# Reading an Interface by Mutation: a Minibinder against a STAS Domain

The target is a STAS domain-containing protein from Pseudomonadota, and the binder is a 63-residue helical minibinder. Here is the chemical problem. The target offers an oily surface, rich in leucine, methionine and valine, but charged residues of both signs surround it. A binder must cover the oily part with side chains of the right size, and place its own charges so that they meet opposites.

The structures are computed, and the effect of each sequence change is inferred from how a structure prediction model rates the interface; nothing here is measured. Whether any of these designs really binds is unknown.

Target sequence: MVSTEEVGDIFVLRVDAVRLDSAVGTIIRNAVVSKLDSTRKFALDIGAVKLVDSGGLGSLVALLKNITNHQGRLALVGMNKSVRMMFELSRMDRQFSLLEDMPKAVAFLQQA

Starting binder sequence: SYEEIERYYRSSPKFREFVKLLEEHGLSSEQIYIVLYFVLKDDPEEELDEALQEKVEYLKERQ

Predicted complex (target, then binder):
Amino acid sequence: MVSTEEVGDIFVLRVDAVRLDSAVGTIIRNAVVSKLDSTRKFALDIGAVKLVDSGGLGSLVALLKNITNHQGRLALVGMNKSVRMMFELSRMDRQFSLLEDMPKAVAFLQQA
Amino acid sequence: SYEEIERYYRSSPKFREFVKLLEEHGLSSEQIYIVLYFVLKDDPEEELDEALQEKVEYLKERQ
């Protein structure tokens, strides 16, 4: 469902689900919360996700707030066309850092 | 709100065109609802037609 990996000082999460809902969002939150005291750079790969529902979107907003409150940074990676379109039309792209691929997300997160 | 979305859908041809284009681009009903919620939240009524036109043009450019 969600796999995790540390790449240098970046905590990487990869969502292996077609639908990002509140249940998937809870799994992501739990993995991130365990790292908030030791890690400030997070990359969430949602390239496999085709649908983010209202519960999933709420979870992502809450996650961003939690990471930001701990002086961290979050990059969303690999968003497909329809999900990106939804984010852009909803102006959610103004809140989130949307990166095309993991190398670009790493470069973004390494900019202090 | 659902009520506000229904009102604009019934009364605004531009709002209906926007929804149709979203469907044509493959957004689900739930994704469309989320988009409409934020459009109505972020754009006051007097600016809504302009905001919708900009979003309609965005969608047409990506057909």
């Amino acid at each position: 469902m969600v796999s995790t990996e540390e790449v240098g000082d970046i905590f990487v999460l990869r969502v292996d689900a077609v639908r990002l809902d509140s249940a998937v969002g809870t799994i992501i939150r739990n993995a991130v919360v365990s790292k908030l005291d030791s890690t400030r750079k997070f990359a969430l790969d949602i390239g496999a996700v085709k649908l983010v529902d209202s519960g999933g979107l709420g979870s992502l907003v809450a996650l961003l707030k939690n990471i930001t409150n701990h002086q961290g940074r979050l990059a969303l990676v690999g968003m497909n066309k329809s999900v990106r379109m939804m984010f852009e039309l909803s102006r959610m792209d103004r809140q989130f850092s949307l990166l095309e691929d993991m190398p670009k997300a790493v470069a973004f997160l390494q900019q202090a | 709100s659902y009520e506000e979305i229904e009102r604009y859908y019934r009364s605004s041809p531009k709002f209906r065109e926007f929804v149709k284009l979203l469907e044509e681009h493959g957004l689900s009903s739930e994704q469309i609802y989320i988009v409409l919620y934020f459009v109505l939240k972020d754009d006051p009524e007097e600016e809504l037609d302009e905001a919708l036109q900009e979003k309609v043009e965005y969608l047409k450019e990506r057909q």

In the starting model, helix 3 of the binder runs across the site. Its Val35 and Gln31 meet target Met86, its Phe38 meets target Ser90 and Met92, and its Glu30 pairs with target Arg19. Helices 2 and 4 add contacts around target Met85 and Leu89. This design is the first incumbent, and each mutant is built on the incumbent of the moment.

## 1. Arginine in place of Gln31

Gln31 sits on helix 3 of the binder and packs against target Leu51 and Met86. The mutation swaps a neutral polar side chain for a longer, positively charged one.

In the Arg31 variant, the binder's predicted hold on the target is much weaker, so the incumbent stays. The model no longer settles on a confident placement, and there are no new contacts to read. A likely reason is that a full charge is poorly matched to two oily neighbors.

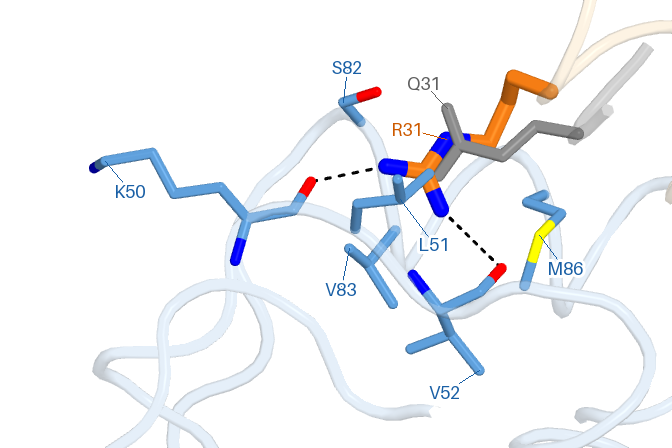
Arginine in place of binder Gln31, with the old side chain in gray, the new one in orange, and target Lys50, Leu51, Val52, Ser82, Val83 and Met86 in blue. In every panel, a dashed line is a polar contact in that particular model; some don't hold up in repeat predictions, and the text doesn't count them.

## 2. Mutations at 18, 31, 59 and 62

This mutant carries threonine in place of Phe18, aspartate in place of Gln31, methionine in place of Leu59 and glycine in place of Arg62. Phe18 covers target Leu89, Gln31 touches target Leu51 and Met86, and Leu59 and Arg62 both lean on target Met85.

All told, the four-mutation variant is predicted to bind the target much more weakly, and the incumbent is kept. Its pose is too uncertain to interpret. Thr18 and Gly62 are smaller than the residues they replace, so lost contact surface may contribute, but no single mutation can be blamed.

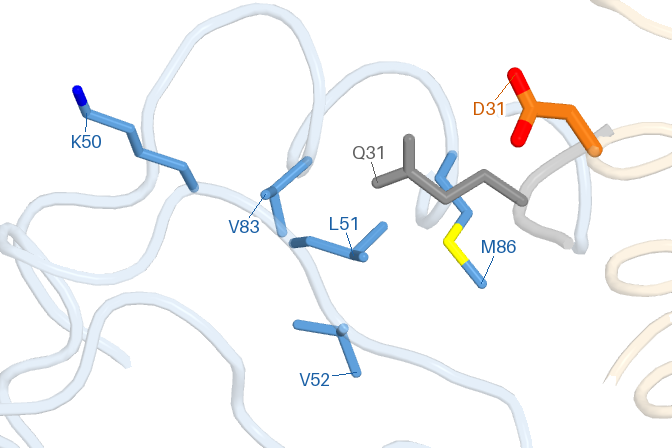
Aspartate in place of binder Gln31, with target Lys50, Leu51, Val52, Val83 and Met86.

## 3. Mutations at 18, 39, 42 and 59

Here we have tyrosine in place of Phe18, isoleucine in place of Val39, glutamine in place of Asp42 and glutamate in place of Leu59. Phe18 packs on target Leu89 and Leu59 on target Met85. Val39 only grazes target Leu89, and Asp42 only grazes target Ser90 and Arg91.

If we introduce all four, what we should see, by prediction, is much looser binding; the incumbent remains. The modelled complex has no dependable interface. Glu59 would set a negative charge against oily Met85, which is one plausible cause among four changes.

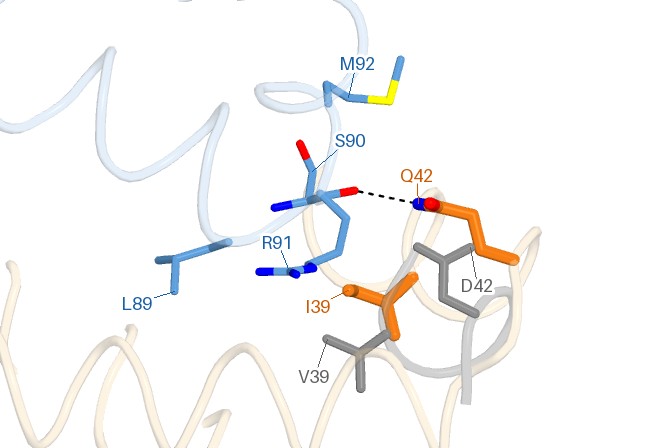
Glutamine in place of binder Asp42 and isoleucine in place of Val39, with target Leu89, Ser90, Arg91 and Met92.

## 4. Mutations at 25, 34, 55 and 59

The mutations are phenylalanine in place of His25, threonine in place of Ile34, arginine in place of Lys55 and glycine in place of Leu59. His25 and Leu59 pack on target Met85, and Ile34 on target Asp53 and Ser54. Lys55 packs on target Leu89 and hydrogen-bonds to its backbone, though it lies near the like charge of target Arg91.

What this variant does to predicted binding, relative to the running best, is reduce it greatly, and the incumbent holds its place. No trustworthy contacts emerge. Gly59 has no side chain to offer Met85, a probable but unisolated part of the loss.

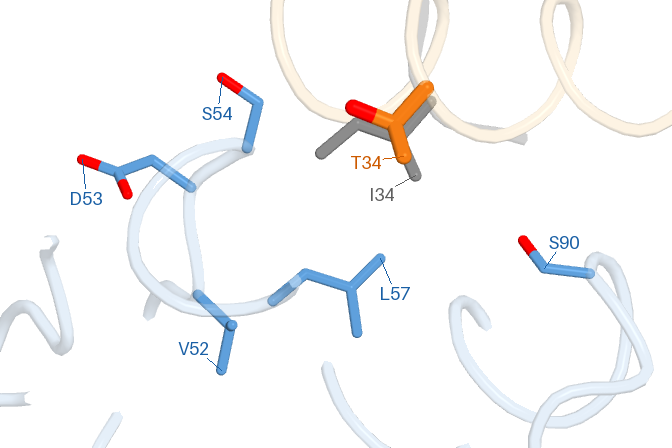
Threonine in place of binder Ile34, laid onto the earlier design's pose, with target Val52, Asp53, Ser54, Leu57 and Ser90.

## 5. Mutations at 22, 30, 38 and 42

This mutant has glutamate in place of Leu22, alanine in place of Glu30, methionine in place of Phe38 and isoleucine in place of Asp42. Leu22 lightly brushes target Leu89. Glu30 does more: it forms a salt bridge with target Arg19 and hydrogen bonds with target Ser54, yet sits close to the like charge of target Asp53. Phe38 packs on target Ser90 and Met92, while Asp42 has only slight contact with Ser90 and Arg91.

In this variant, the binder's predicted hold on the target is much weaker, and the incumbent is unchanged. The model cannot place the binder with confidence. Glu22 would bring charge toward oily Leu89, a possible contributor.

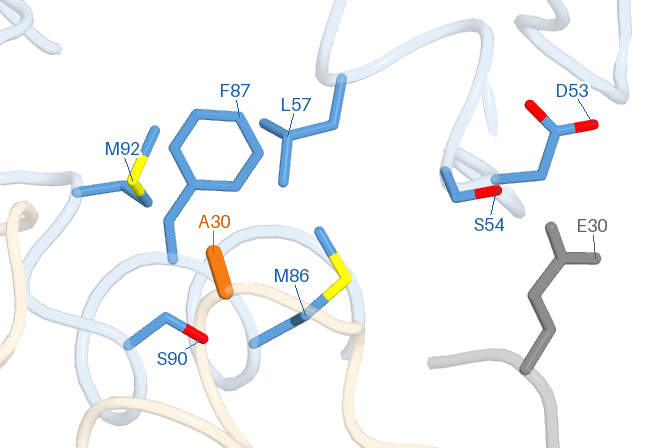
Alanine in place of binder Glu30, laid onto the earlier design's pose, with target Asp53, Ser54, Leu57, Met86, Phe87, Ser90 and Met92.

## 6. Serine in place of Val35

Val35, in the middle of helix 3, packs on target Met86 and Leu89. Serine is smaller and polar.

All told, the Ser35 variant is predicted to bind the target more weakly, and the incumbent stays. This time the pose is readable: Ser35 makes only slight contact with Met86 and Leu89. Nearby, binder Leu27 loses Met86, while Gln31 gains a hydrogen bond to the backbone of target Lys50. That gain apparently does not compensate for the oily surface lost at 35.

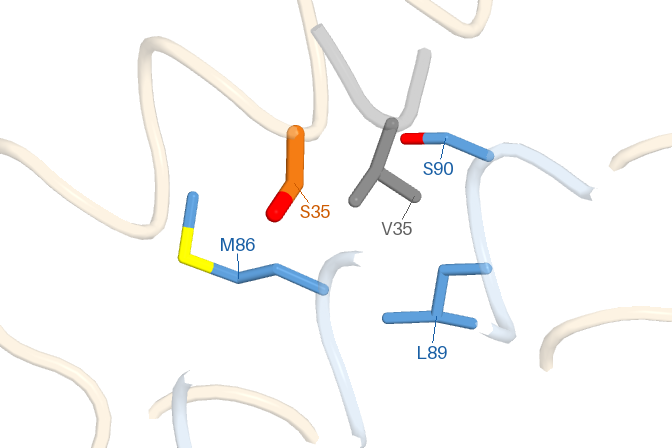
Serine in place of binder Val35, with target Met86, Leu89 and Ser90.

## 7. Mutations at 25, 28, 35 and 59

Now come phenylalanine in place of His25, threonine in place of Ser28, leucine in place of Val35 and phenylalanine in place of Leu59. His25 and Leu59 pack on target Met85, Val35 on target Met86 and Leu89, and Ser28 just reaches target Leu51.

If we introduce these four together, the prediction is much looser binding, and the incumbent survives. The interface is left undefined. Leu35 and Phe59 are bulkier than their predecessors, so crowding is a reasonable suspicion, though the mutations are not separated.

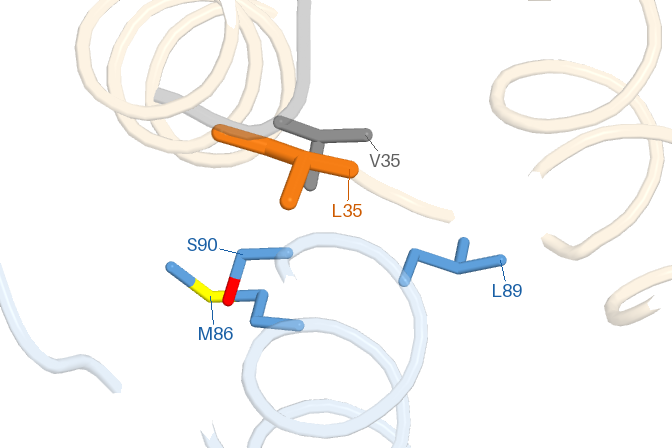
Leucine in place of binder Val35, with target Met86, Leu89 and Ser90.

## 8. Mutations at 30, 55, 59 and 62

The set is phenylalanine in place of Glu30, alanine in place of Lys55, phenylalanine in place of Leu59 and proline in place of Arg62. At stake are Glu30's salt bridge with target Arg19, Lys55's packing and backbone hydrogen bond at target Leu89, and the contacts of Leu59 and Arg62 with target Met85.

What this variant does to predicted binding, relative to the running best, is reduce it greatly; we keep the incumbent. Its contacts cannot be trusted. Ala55 cannot make the side-chain hydrogen bond that Lys55 makes, which may be part of the cost.

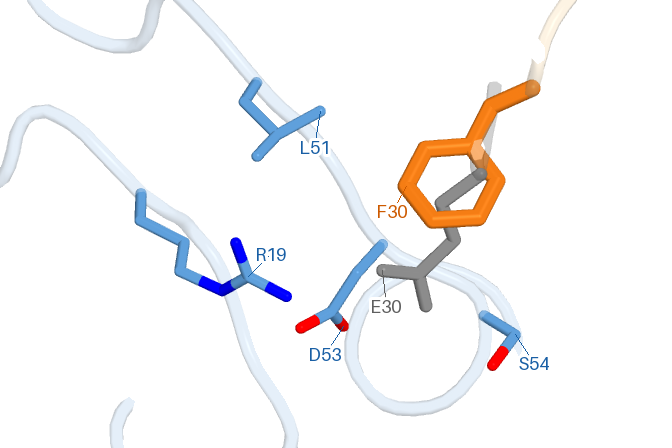
Phenylalanine in place of binder Glu30, laid onto the earlier design's pose, with target Arg19, Leu51, Asp53 and Ser54.

## 9. Arginine in place of Glu30

This mutation stands alone. Glu30 pairs with target Arg19 and hydrogen-bonds with target Ser54, but it also lies against target Asp53, a like charge.

In the Arg30 variant, the binder's predicted hold on the target is much weaker, and the incumbent stays. No clear pose survives. The probable reason is charge: an arginine here would face Arg19 as a like charge rather than a partner.

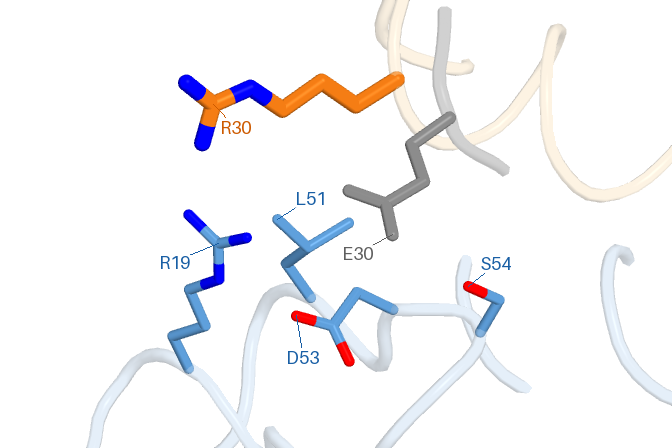
Arginine in place of binder Glu30, with target Arg19, Leu51, Asp53 and Ser54.

## 10. Alanine in place of Val35

We return to Val35 and its packing on target Met86 and Leu89. Alanine stays nonpolar but is smaller.

All told, the Ala35 variant is predicted to bind the target much more weakly, so the incumbent remains. Ala35 still packs on Met86 but loses Leu89, consistent with too small a side chain. Gln31 gains hydrogen bonds to target Ser82 and the Lys50 backbone. The contacts do not explain why alanine fares worse than serine.

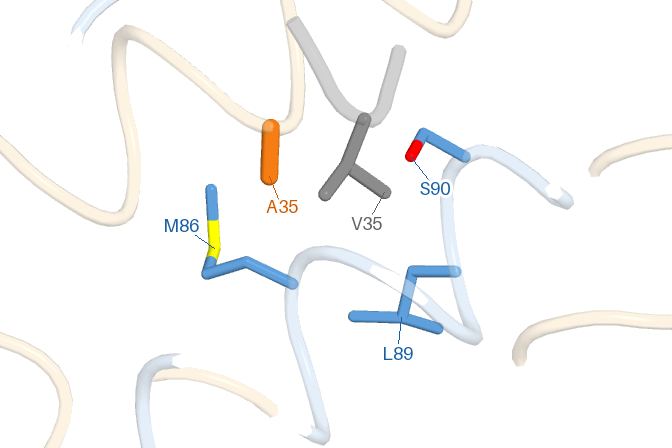
Alanine in place of binder Val35, with target Met86, Leu89 and Ser90.

## 11. Mutations at 30, 34, 38 and 42

This mutant combines arginine in place of Glu30, methionine in place of Ile34, methionine in place of Phe38 and glutamate in place of Asp42. The old residues meet, in turn, target Arg19, Asp53 and Ser54; Asp53 and Ser54; Ser90 and Met92; and, faintly, Ser90 and Arg91.

If we introduce this set, the prediction is much looser binding, and the incumbent is retained. The pose is unresolved. Arg30 is already predicted to be very costly alone, so the other three cannot be judged here.

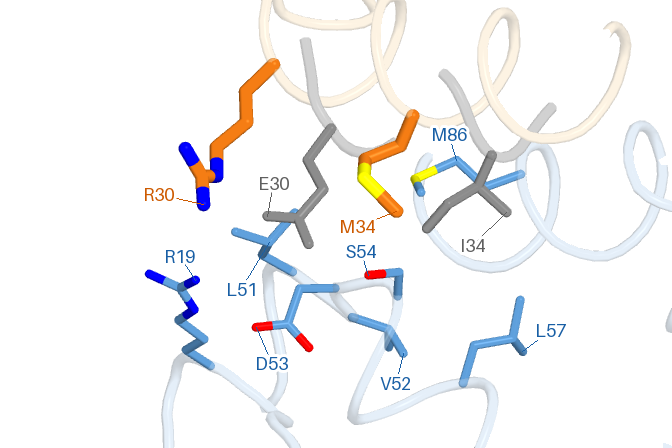
Methionine in place of binder Ile34 and arginine in place of Glu30, with target Arg19, Leu51, Val52, Asp53, Ser54, Leu57 and Met86.

## 12. Mutations at 18, 34, 35 and 58

The mutations are leucine in place of Phe18, methionine in place of Ile34, methionine in place of Val35 and lysine in place of Tyr58. Phe18 packs on target Leu89, Ile34 on target Asp53 and Ser54, and Val35 on target Met86 and Leu89. Tyr58 packs on target Met85, Glu88 and Leu89 and hydrogen-bonds to Glu88.

What this variant does to predicted binding, relative to the running best, is reduce it greatly, leaving the incumbent in place. The model offers no firm arrangement. Losing the aromatic ring at 58 may matter, but the four effects are tangled.

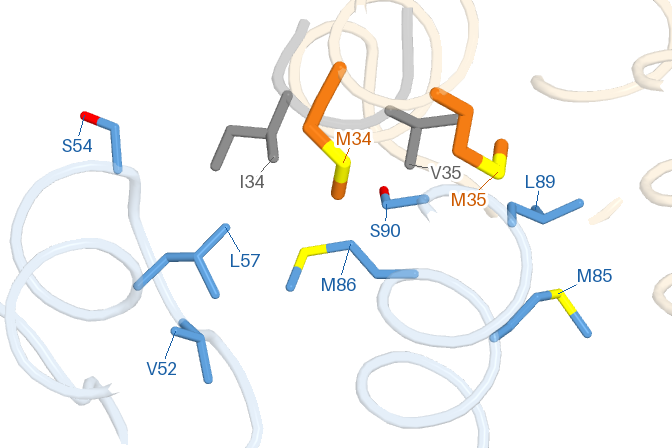
Methionine in place of binder Ile34 and of Val35, laid onto the earlier design's pose, with target Val52, Ser54, Leu57, Met85, Met86, Leu89 and Ser90.

## 13. Methionine in place of Leu22

Leu22 lies on helix 2 and only skims target Leu89. Methionine is also oily, but longer and more flexible.

In the Met22 variant, the binder's predicted hold on the target is stronger, and this mutant becomes the incumbent. Met22 now packs on Leu89, while binder Leu27 shifts its packing from target Met86 to Met85. The extra length probably turns a glancing contact into a real one.

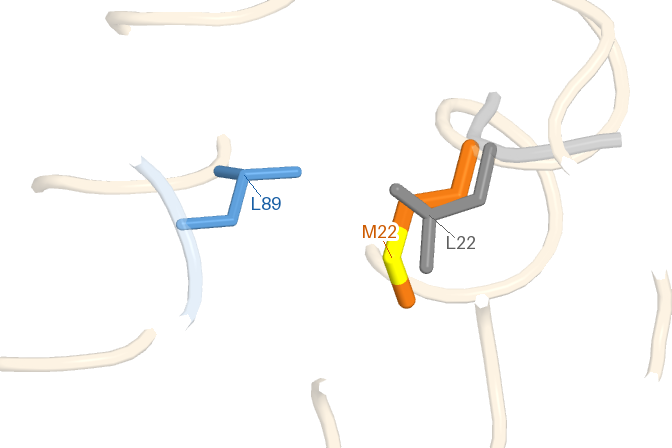
Methionine in place of binder Leu22, with target Leu89.

## 14. Mutations at 28, 30, 55 and 58

On the Met22 background we place proline at both Ser28 and Glu30, arginine in place of Lys55 and phenylalanine in place of Tyr58. Ser28 hardly meets target Leu51. Glu30 pairs with target Arg19 but crowds target Asp53. Lys55 holds target Leu89 and its backbone, and Tyr58 packs on target Glu88 and Leu89, with a hydrogen bond to Glu88.

All told, the four-mutation variant is predicted to bind the target more strongly, and it becomes the incumbent. Both prolines pack on Leu51, Arg55 keeps Lys55's contacts, and Phe58 keeps the packing without the hydrogen bond. Gln31 now packs on target Val83 and hydrogen-bonds to the backbone of Val52. Salt bridges to Arg19 and Arg91 disappear. Removing Glu30's charge from beside Asp53 may help, but the gain belongs to the set.

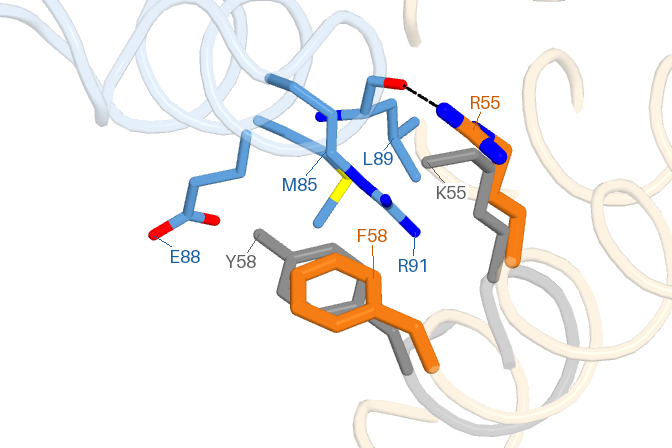
Phenylalanine in place of binder Tyr58 and arginine in place of Lys55, with target Met85, Glu88, Leu89 and Arg91.

## 15. Mutations at 25, 27, 35 and 59

Next are leucine in place of His25, asparagine in place of Leu27, phenylalanine in place of Val35 and tyrosine in place of Leu59. His25 packs on target Met85, Leu27 on Met85 and Met86, Val35 on Met86 and Leu89, and Leu59 on Met85 and Leu89.

If we introduce them, the prediction is much looser binding, and the incumbent stands. The interface can no longer be read. Asn27 would put a polar group against two methionines, one possible reason among several.

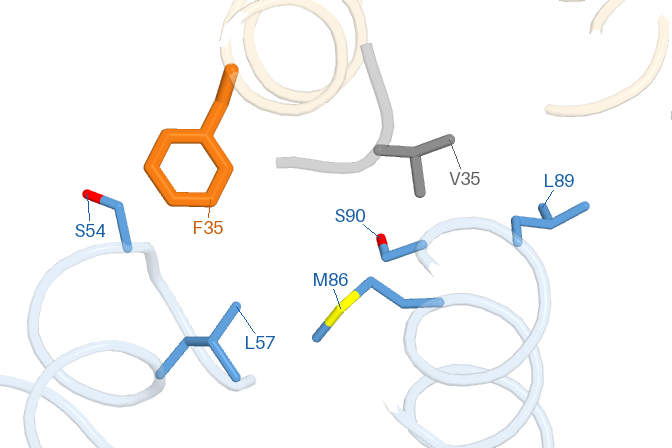
Phenylalanine in place of binder Val35, laid onto the earlier design's pose, with target Ser54, Leu57, Met86, Leu89 and Ser90.

## 16. Mutations at 8, 25, 38 and 62

This mutant has lysine in place of Tyr8, asparagine in place of His25, tyrosine in place of Phe38 and glutamine in place of Arg62. Tyr8 and Arg62 have no steady contact with the target in the incumbent. His25 packs on target Met85, and Phe38 on target Leu57, Ser90 and Met92.

What this variant does to predicted binding, relative to the running best, is improve it, and it becomes the incumbent. Asn25 and Tyr38 keep the old contacts, Lys8 still touches nothing steadily, and Gln62 now packs on Met85. An uncharged side chain may suit that methionine better, though the credit is shared.

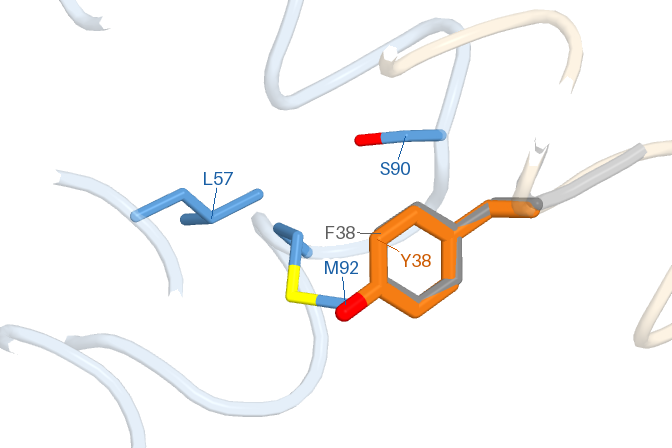
Tyrosine in place of binder Phe38, with target Leu57, Ser90 and Met92.

## 17. Mutations at 38, 55, 58 and 59

The mutations are alanine in place of Tyr38, alanine in place of Arg55, tyrosine in place of Phe58 and phenylalanine in place of Leu59. Tyr38 packs on target Leu57, Ser90 and Met92. Arg55 holds target Leu89 and its backbone, Phe58 packs on target Glu88 and Leu89, and Leu59 on target Met85 and Leu89.

In this variant, the binder's predicted hold on the target is much weaker, and the incumbent is not replaced. No reliable pose remains. Ala38 and Ala55 both give up a large side chain, a likely but unseparated cause.

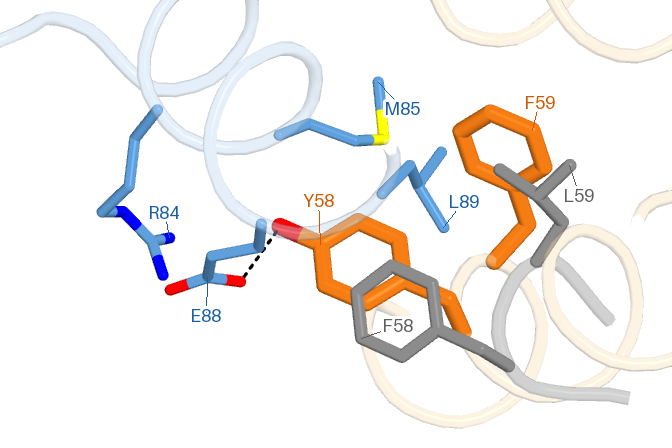
Tyrosine in place of binder Phe58 and phenylalanine in place of Leu59, with target Arg84, Met85, Glu88 and Leu89.

## The best design

The best design is the mutant from section 16, predicted to bind far more strongly than the starting binder.

Final binder sequence: SYEEIERKYRSSPKFREFVKLMEENGLPSPQIYIVLYYVLKDDPEEELDEALQERVEFLKEQQ

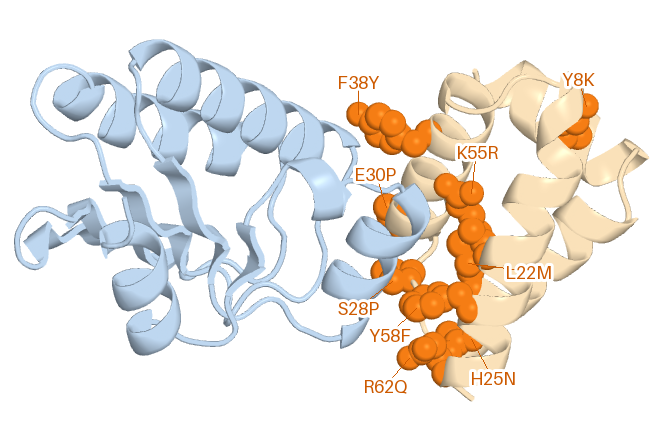
The whole final complex, with the target in pale blue, the binder in pale orange, and the side chains that differ from the start as orange spheres.

## What this target wants from a binder

The predictions favor an oily core of well-fitted side chains. At 35, valine is the best choice tried: serine and alanine each weaken predicted binding alone, and leucine, methionine and phenylalanine appear only in failing sets. Met22 is the clearest gain, since it was tested alone, and it covers target Leu89. Leu27, Ile34 and Leu59 are best left as they are, although their replacements were never tested singly.

Position 38 favors an aromatic residue against target Leu57 and Met92. Position 58 also seems to favor one beside Leu89, but whether phenylalanine beats tyrosine is unsettled. At 55, a long, positively charged side chain keeps the hydrogen bond to the Leu89 backbone, while alanine appears only in failing sets.

Near target Leu51, keep the neutral Gln31, because arginine there is costly alone. Avoid arginine at 30 too, where target Arg19 is close; proline is accepted there as part of an improving set. Around target Met85, Asn25 and Gln62 serve well in company. The general advice is to fit the oily surface closely, keep charge off it, and test mutations singly whenever the cause matters.